# Nanobody replacements at a helical surface of Cytospin-A

The surface of Cytospin-A covered by this nanobody was mostly helical, bringing together several separate stretches of the chain and its C-terminal end. It offered a mix of nonpolar side chains, polar groups and exposed backbone. All structures and binding effects described here were model predictions, and experiments might show something different.

Target sequence: QDGFNMLLRRHGGSKRNSLLRWCQSRTQGYKNIDITNFSSSWADGLAFCAVYHSYLPSHISYSTLAPENKRENLGLAFKTGEAVGIGRTLTVEEMLRADGPNWQRVLGYVESIYRHFEM

Starting nanobody: QVQLVESGGGLVQAGGSLRLSCAASGLTSSIKAMGWFRQAPGKEREFVAAILRGGVTEYADSVKGRFTISRDNSKNTQYLQMNSLKPEDTAVYYCAASRRHQLRRLSAYAYWGQGTQVTVSS

Predicted structure:
Amino acid sequence: QDGFNMLLRRHGGSKRNSLLRWCQSRTQGYKNIDITNFSSSWADGLAFCAVYHSYLPSHISYSTLAPENKRENLGLAFKTGEAVGIGRTLTVEEMLRADGPNWQRVLGYVESIYRHFEM
Amino acid sequence: QVQLVESGGGLVQAGGSLRLSCAASGLTSSIKAMGWFRQAPGKEREFVAAILRGGVTEYADSVKGRFTISRDNSKNTQYLQMNSLKPEDTAVYYCAASRRHQLRRLSAYAYWGQGTQVTVSS
């Protein structure tokens, strides 16, 4: 049985809302982070980097990252995840699309981060 | 059941080296991380180094560049190579194992060895 699904039932919230709260909790105190959704909040890559840094602080020098360096931030995050066995299911290009990233695909990737570290 | 036994501790002069070993038995595929923690007199137990099953490592800032964690899967043994030792490295060193991919968090480690004393004299 999926422990994440059991957590959702226990708290009475949707998978999306529970995962959003988790992201917010993991990134509390990180500069330039305001996670309110699974689309624009993740577009500059810093939210991914902050979540990864919270578990792997030696692999991401968060204090040197800037929100304008979107491609570099996204690349660093996806590389970090891949190194620990989290599938690279998002591309930098799709995150940087003019119409914004697909929230369902971002949600799926963030869920895979949660499952890796918390389950 | 998982059992962890440390060895290799001892007395060494500052600037010297030691290699700690942790022989593990009863490991299952559910063990995702192995680590080293240490506790000096009057202080809380603190993270030193850890390694995921896949080889990714994390180090405490105070030991990075001087200590190296490694694992020999054929012997179910992990090692902590400690170089350039300083008096502040004096502590009891503990081997630990976790069923989670969390490397640095003390509370994620369910299995602990008895500890081995490392004393670094000036």

Residues are numbered sequentially along each chain, without an antibody numbering scheme. At the start, the binder's CDR2 lay against target residues Leu56 to His59 and Val84, while CDR3 reached the target's Tyr55, Pro57 and His116 to Glu118. Each candidate was made from the best design so far and compared with it.

## L52W

The CDR2 replacement L52W was predicted to weaken binding. The binder's Leu52 had rested against the target's Val84, and with tryptophan there the nanobody could not be placed reliably. The indole ring may have been too bulky for a contact between two aliphatic side chains. Leucine was retained.

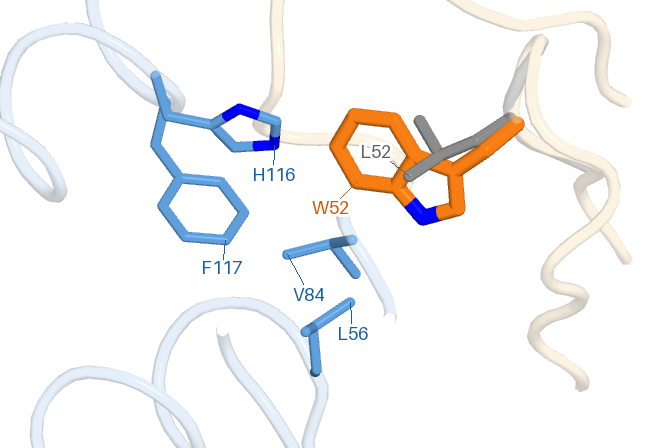
L52W laid onto the earlier design's pose, with the old side chain gray, the new one orange, and target residues Leu56, Val84, His116 and Phe117 blue. These views use one predicted model apiece and draw its polar contacts as dashes; the text follows the consensus of the predictions, so the two can differ.

## Y59M and H101G

Together, Y59M and H101G were predicted to diminish binding. In CDR2, Tyr59 had only grazed the target's Ser58, whereas His101 in CDR3 had lain against the target's His116 and hydrogen-bonded to its backbone. No dependable binding arrangement emerged for this candidate. Glycine could have removed useful packing and loosened the loop, but neither replacement was tested alone. Both were dropped.

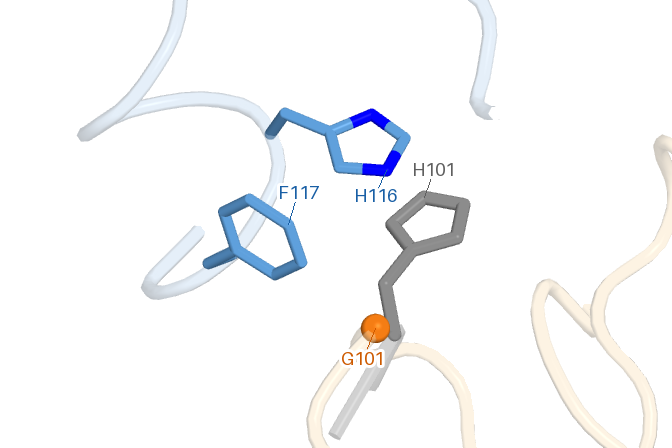
H101G beside target residues His116 and Phe117.

## L52V and R100K

Pairing L52V in CDR2 with R100K in CDR3 was predicted to weaken binding, so the starting design stood. The binder's Leu52 had touched the target's Val84, and its Arg100 had formed a salt bridge with the target's Glu118. The candidate's position on the target was uncertain. Lysine preserved the charge, while the shorter valine may have fallen short of its partner, although the two effects could not be separated.

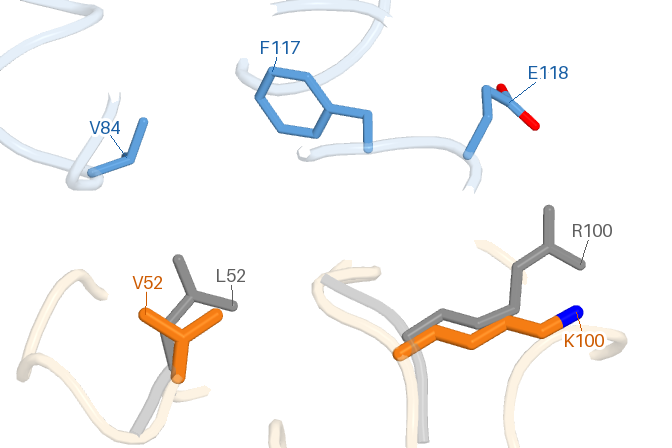
R100K and L52V laid onto the earlier design's pose, near target residues Val84, Phe117 and Glu118.

## R104L

R104L in CDR3 was predicted to strengthen binding greatly. Both arginine and leucine lay against the target's Pro57, so the partner stayed the same. Leucine probably suited the nonpolar proline ring better, covering it without the cost of drawing a charged group partly out of water. This candidate became the best design so far.

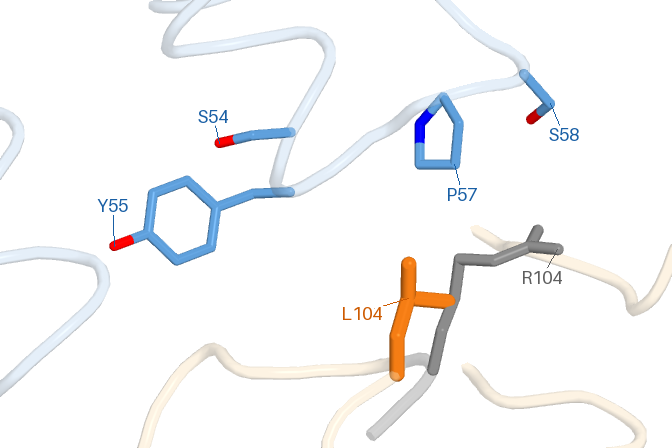
R104L with target residues Ser54, Tyr55, Pro57 and Ser58.

## T57A and H101N

The combination of T57A and H101N was predicted to boost binding. Binder position 57 in CDR2 only brushed the target's Ser58 and His59, before and after. In CDR3, Asn101 kept the hydrogen bond to the backbone of the target's His116 and extended its packing from that residue to Phe117. The compact amide may have fitted more snugly than the histidine ring, though alanine could also have contributed. Both replacements were carried forward.

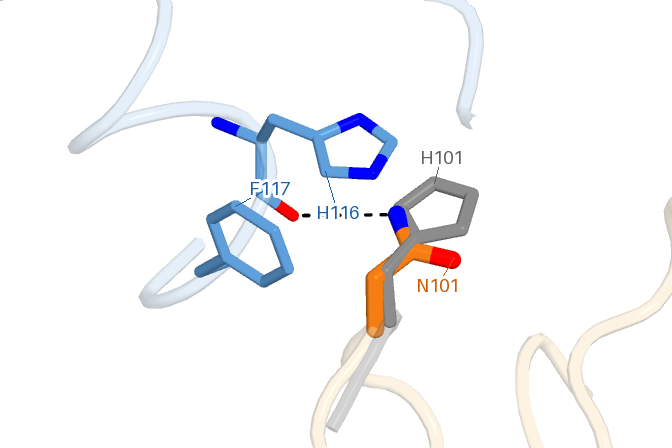
H101N next to target residues His116 and Phe117.

## V56I

With V56I, predicted binding was essentially unchanged. Isoleucine at this CDR2 position met the same target residues as valine, His59 and Val84. The site apparently had room for an extra carbon but gained little from it, and valine stayed.

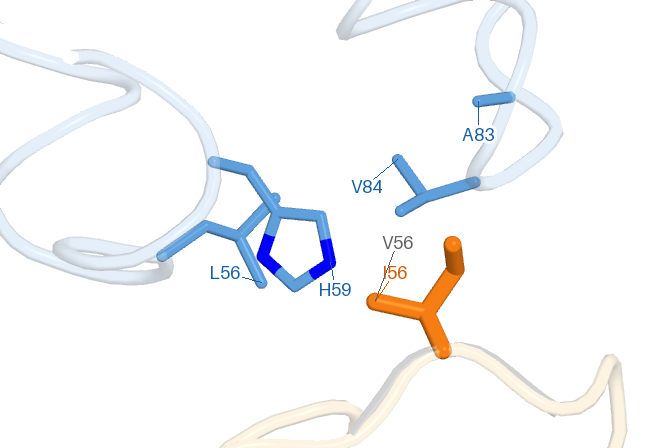
V56I among target residues Leu56, His59, Ala83 and Val84.

## E58T and Q102N

Making E58T and Q102N together was predicted to weaken binding sharply. Glu58 in CDR2 had stretched along the target's Leu56, Pro57 and Ser58, hydrogen-bonding to the backbone of Ser58 and the side chains of Ser58 and His59. Gln102 in CDR3 had rested on the target's Tyr55 and hydrogen-bonded to Glu118 and the Phe117 backbone.

The candidate could not be positioned with confidence. Both new side chains were shorter and plausibly failed to reach those polar partners, but their shares of the loss were unknown. Neither was kept.

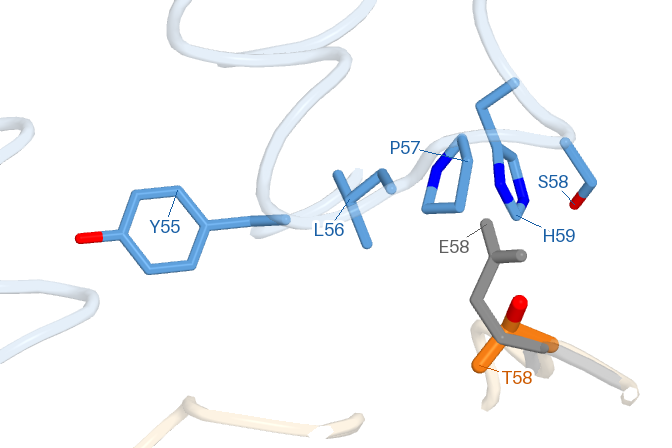
E58T laid onto the earlier design's pose, beside target residues Tyr55 to His59.

## L104R

L104R, which restored the original CDR3 residue, was predicted to diminish binding greatly. Arginine still touched the target's Pro57, as leucine had. The preference for leucine therefore held with Ala57 and Asn101 in the binder, supporting the inference that this contact favored a nonpolar side chain. Leu104 remained.

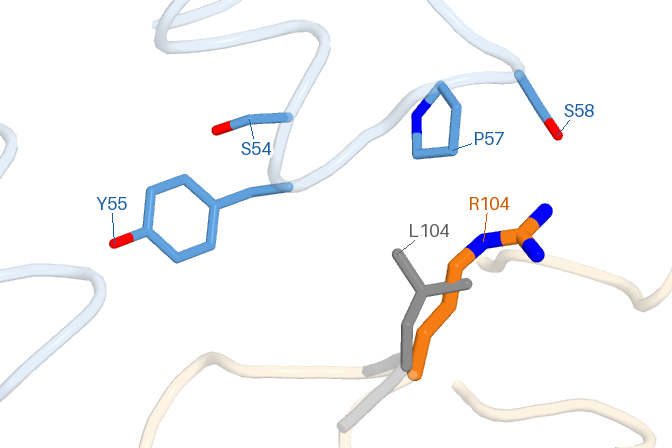
L104R with target residues Ser54, Tyr55, Pro57 and Ser58.

## N101Y and L104R

The CDR3 pair N101Y and L104R was predicted to weaken binding substantially and was discarded. The binder's Asn101 had engaged the target's His116 and Phe117, and its Leu104 the target's Pro57, but the new complex was too uncertain to assign contacts. Because L104R alone had already caused a large predicted loss, this candidate revealed little about tyrosine.

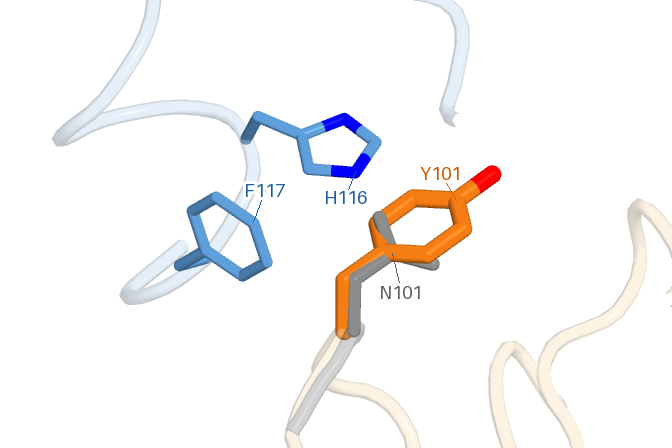
N101Y laid onto the earlier design's pose, near target residues His116 and Phe117.

## R100L

In CDR3, R100L was predicted to strengthen binding. By this stage the binder's Arg100 simply leaned against the target's Glu118, without the salt bridge seen at the start. Leucine met the target's Met119 instead. Pairing two hydrophobic side chains was probably worth more than keeping an arginine whose charge was no longer paired there. The candidate became the best design so far.

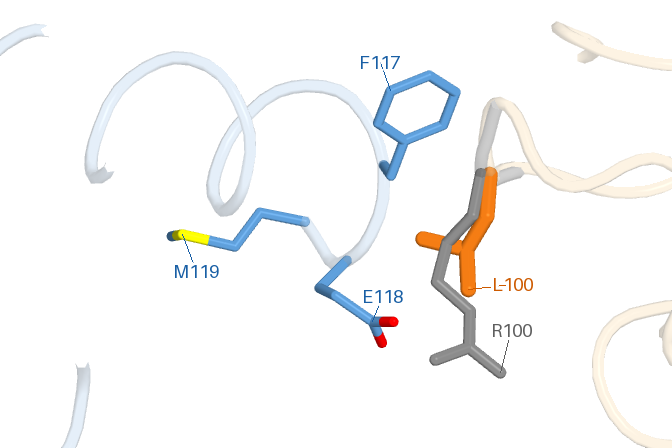
R100L beside target residues Phe117, Glu118 and Met119.

## A57N and E58N

The adjacent CDR2 replacements A57N and E58N were predicted to diminish binding severely. The binder's Ala57 had made only glancing contact, while its Glu58 had hydrogen-bonded to the target's Ser58 and His59. No trustworthy placement was found for the candidate. Losing the reach and charge of glutamate seemed the likelier cause, although A57N was not examined separately. Both were set aside.

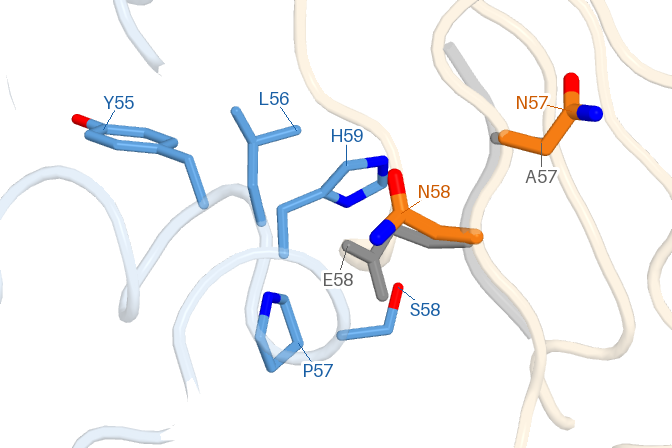
E58N and A57N laid onto the earlier design's pose, along target residues Tyr55 to His59.

## R105L

R105L was predicted to weaken binding greatly. Arg105 in CDR3 had sat near the target's Arg26, where like charges would ordinarily repel, yet substituting leucine left the binding geometry unresolved. The contacts did not explain this result. The arginine may have helped shape the loop, and it was retained.

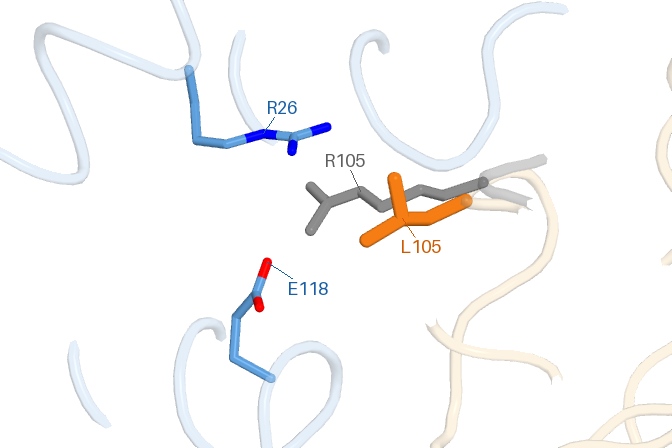
R105L laid onto the earlier design's pose, with target residues Arg26 and Glu118.

## L100I and N101F

Combined in CDR3, L100I and N101F were predicted to diminish binding sharply. Ile100 still reached the target's Met119 and also touched Glu118. Phe101 stayed against the target's His116 but lost asparagine's hydrogen bond to that backbone and its contact with Phe117.

Hydrogen bonds also disappeared elsewhere, between binder Lys32 and the backbone of target Met119, and between binder Gln102 and target Glu118. A bulky ring, a branch closer to the backbone, or both may have shifted the binder against the target's C-terminal end. Neither replacement was adopted.

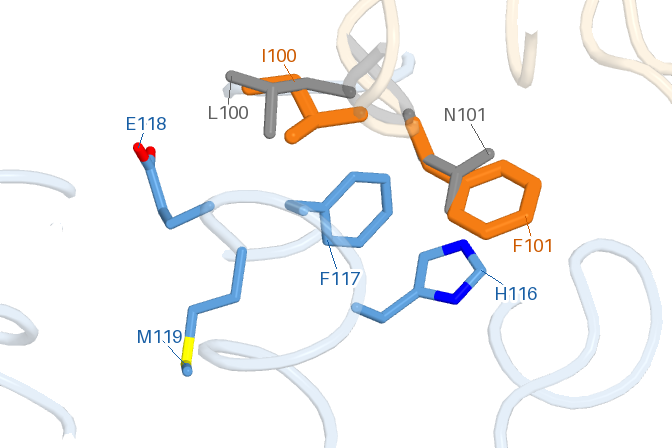
L100I and N101F with target residues His116 to Met119.

## L103I

The replacement L103I was predicted to weaken binding substantially. This CDR3 position only skimmed the target's Leu56 with either side chain, so the contacts offered no explanation. Isoleucine branches nearer the backbone and might have disturbed the loop between the binder's Gln102 and Leu104. Leu103 was kept.

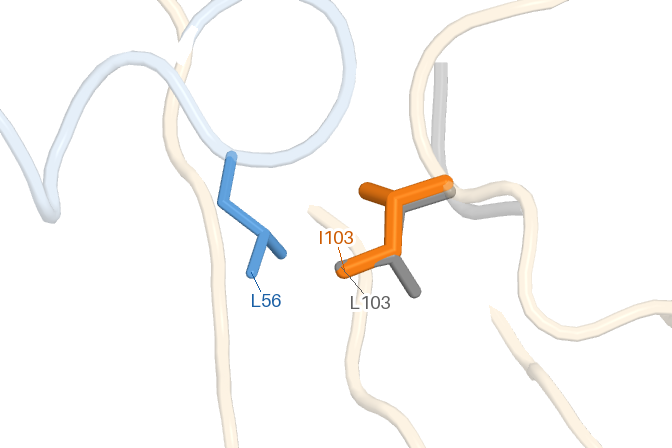
L103I near target residue Leu56.

## V56I and E58R

Introducing V56I and E58R into CDR2 was predicted to diminish binding greatly. The binder's Val56 had contacted the target's His59 and Val84, and its Glu58 had hydrogen-bonded to the target's Ser58 and His59. The candidate had no reliable orientation on the target and was dropped.

Since V56I alone had been neutral in an earlier design, E58R was the probable cause. Arginine reversed the charge and put hydrogen-bond donors where glutamate had offered acceptors.

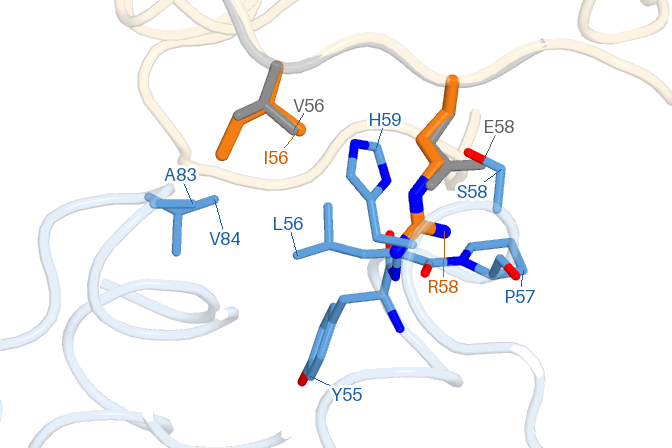
E58R and V56I laid onto the earlier design's pose, with target residues Tyr55 to His59, Ala83 and Val84.

## A57G

A57G left predicted binding about the same. Like alanine, glycine at this CDR2 position had only marginal contact with the target's Ser58 and His59, suggesting that the methyl group added little to the interface. Alanine stayed in place.

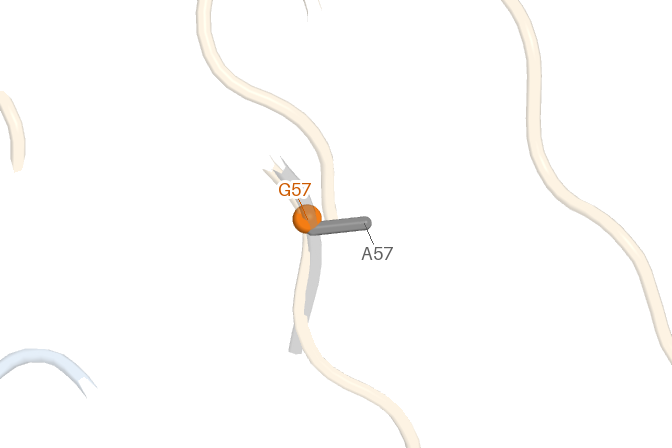
A57G, with no target residue close enough to be drawn.

## The final design: T57A, R100L, H101N and R104L

The best design overall carried T57A, R100L, H101N and R104L. It was predicted to bind far more strongly than the starting nanobody, and its interface was modelled with confidence.

Final nanobody: QVQLVESGGGLVQAGGSLRLSCAASGLTSSIKAMGWFRQAPGKEREFVAAILRGGVAEYADSVKGRFTISRDNSKNTQYLQMNSLKPEDTAVYYCAASRLNQLLRLSAYAYWGQGTQVTVSS

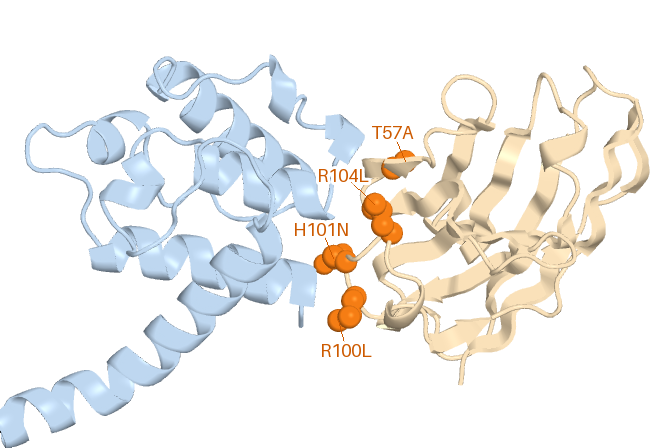
The whole final complex, with the target pale blue, the binder pale orange and the side chains that differ from the start as orange spheres.

## What the predictions favored

In CDR3, the predictions favored leucines at binder positions 104 and 100, against the target's Pro57 and Met119 respectively. Each was supported by a single replacement, with the larger gain at 104. Between them, the favored design used the amides Asn101 and Gln102 to hydrogen-bond to the target's His116 to Glu118 stretch, although both positions were varied only alongside others. Lys32 in CDR1, never varied, bonded to the backbone of the target's Met119.

In CDR2, the predictions favored Glu58 as a long hydrogen-bond acceptor facing the target's Ser58 and His59. Every candidate lacking it fared far worse, though each carried a second replacement. Medium-sized aliphatic side chains suited the area around the target's Val84, with leucine at binder position 52 and valine or isoleucine at 56. Binder position 57 accepted alanine or glycine.

The predictions argued against arginine at binder position 104, tryptophan at 52 and, less directly, glycine or phenylalanine at 101. They also favored keeping the binder's Leu103 and Arg105, where the replacements tried caused large predicted losses despite contacts that looked marginal or unfavorable.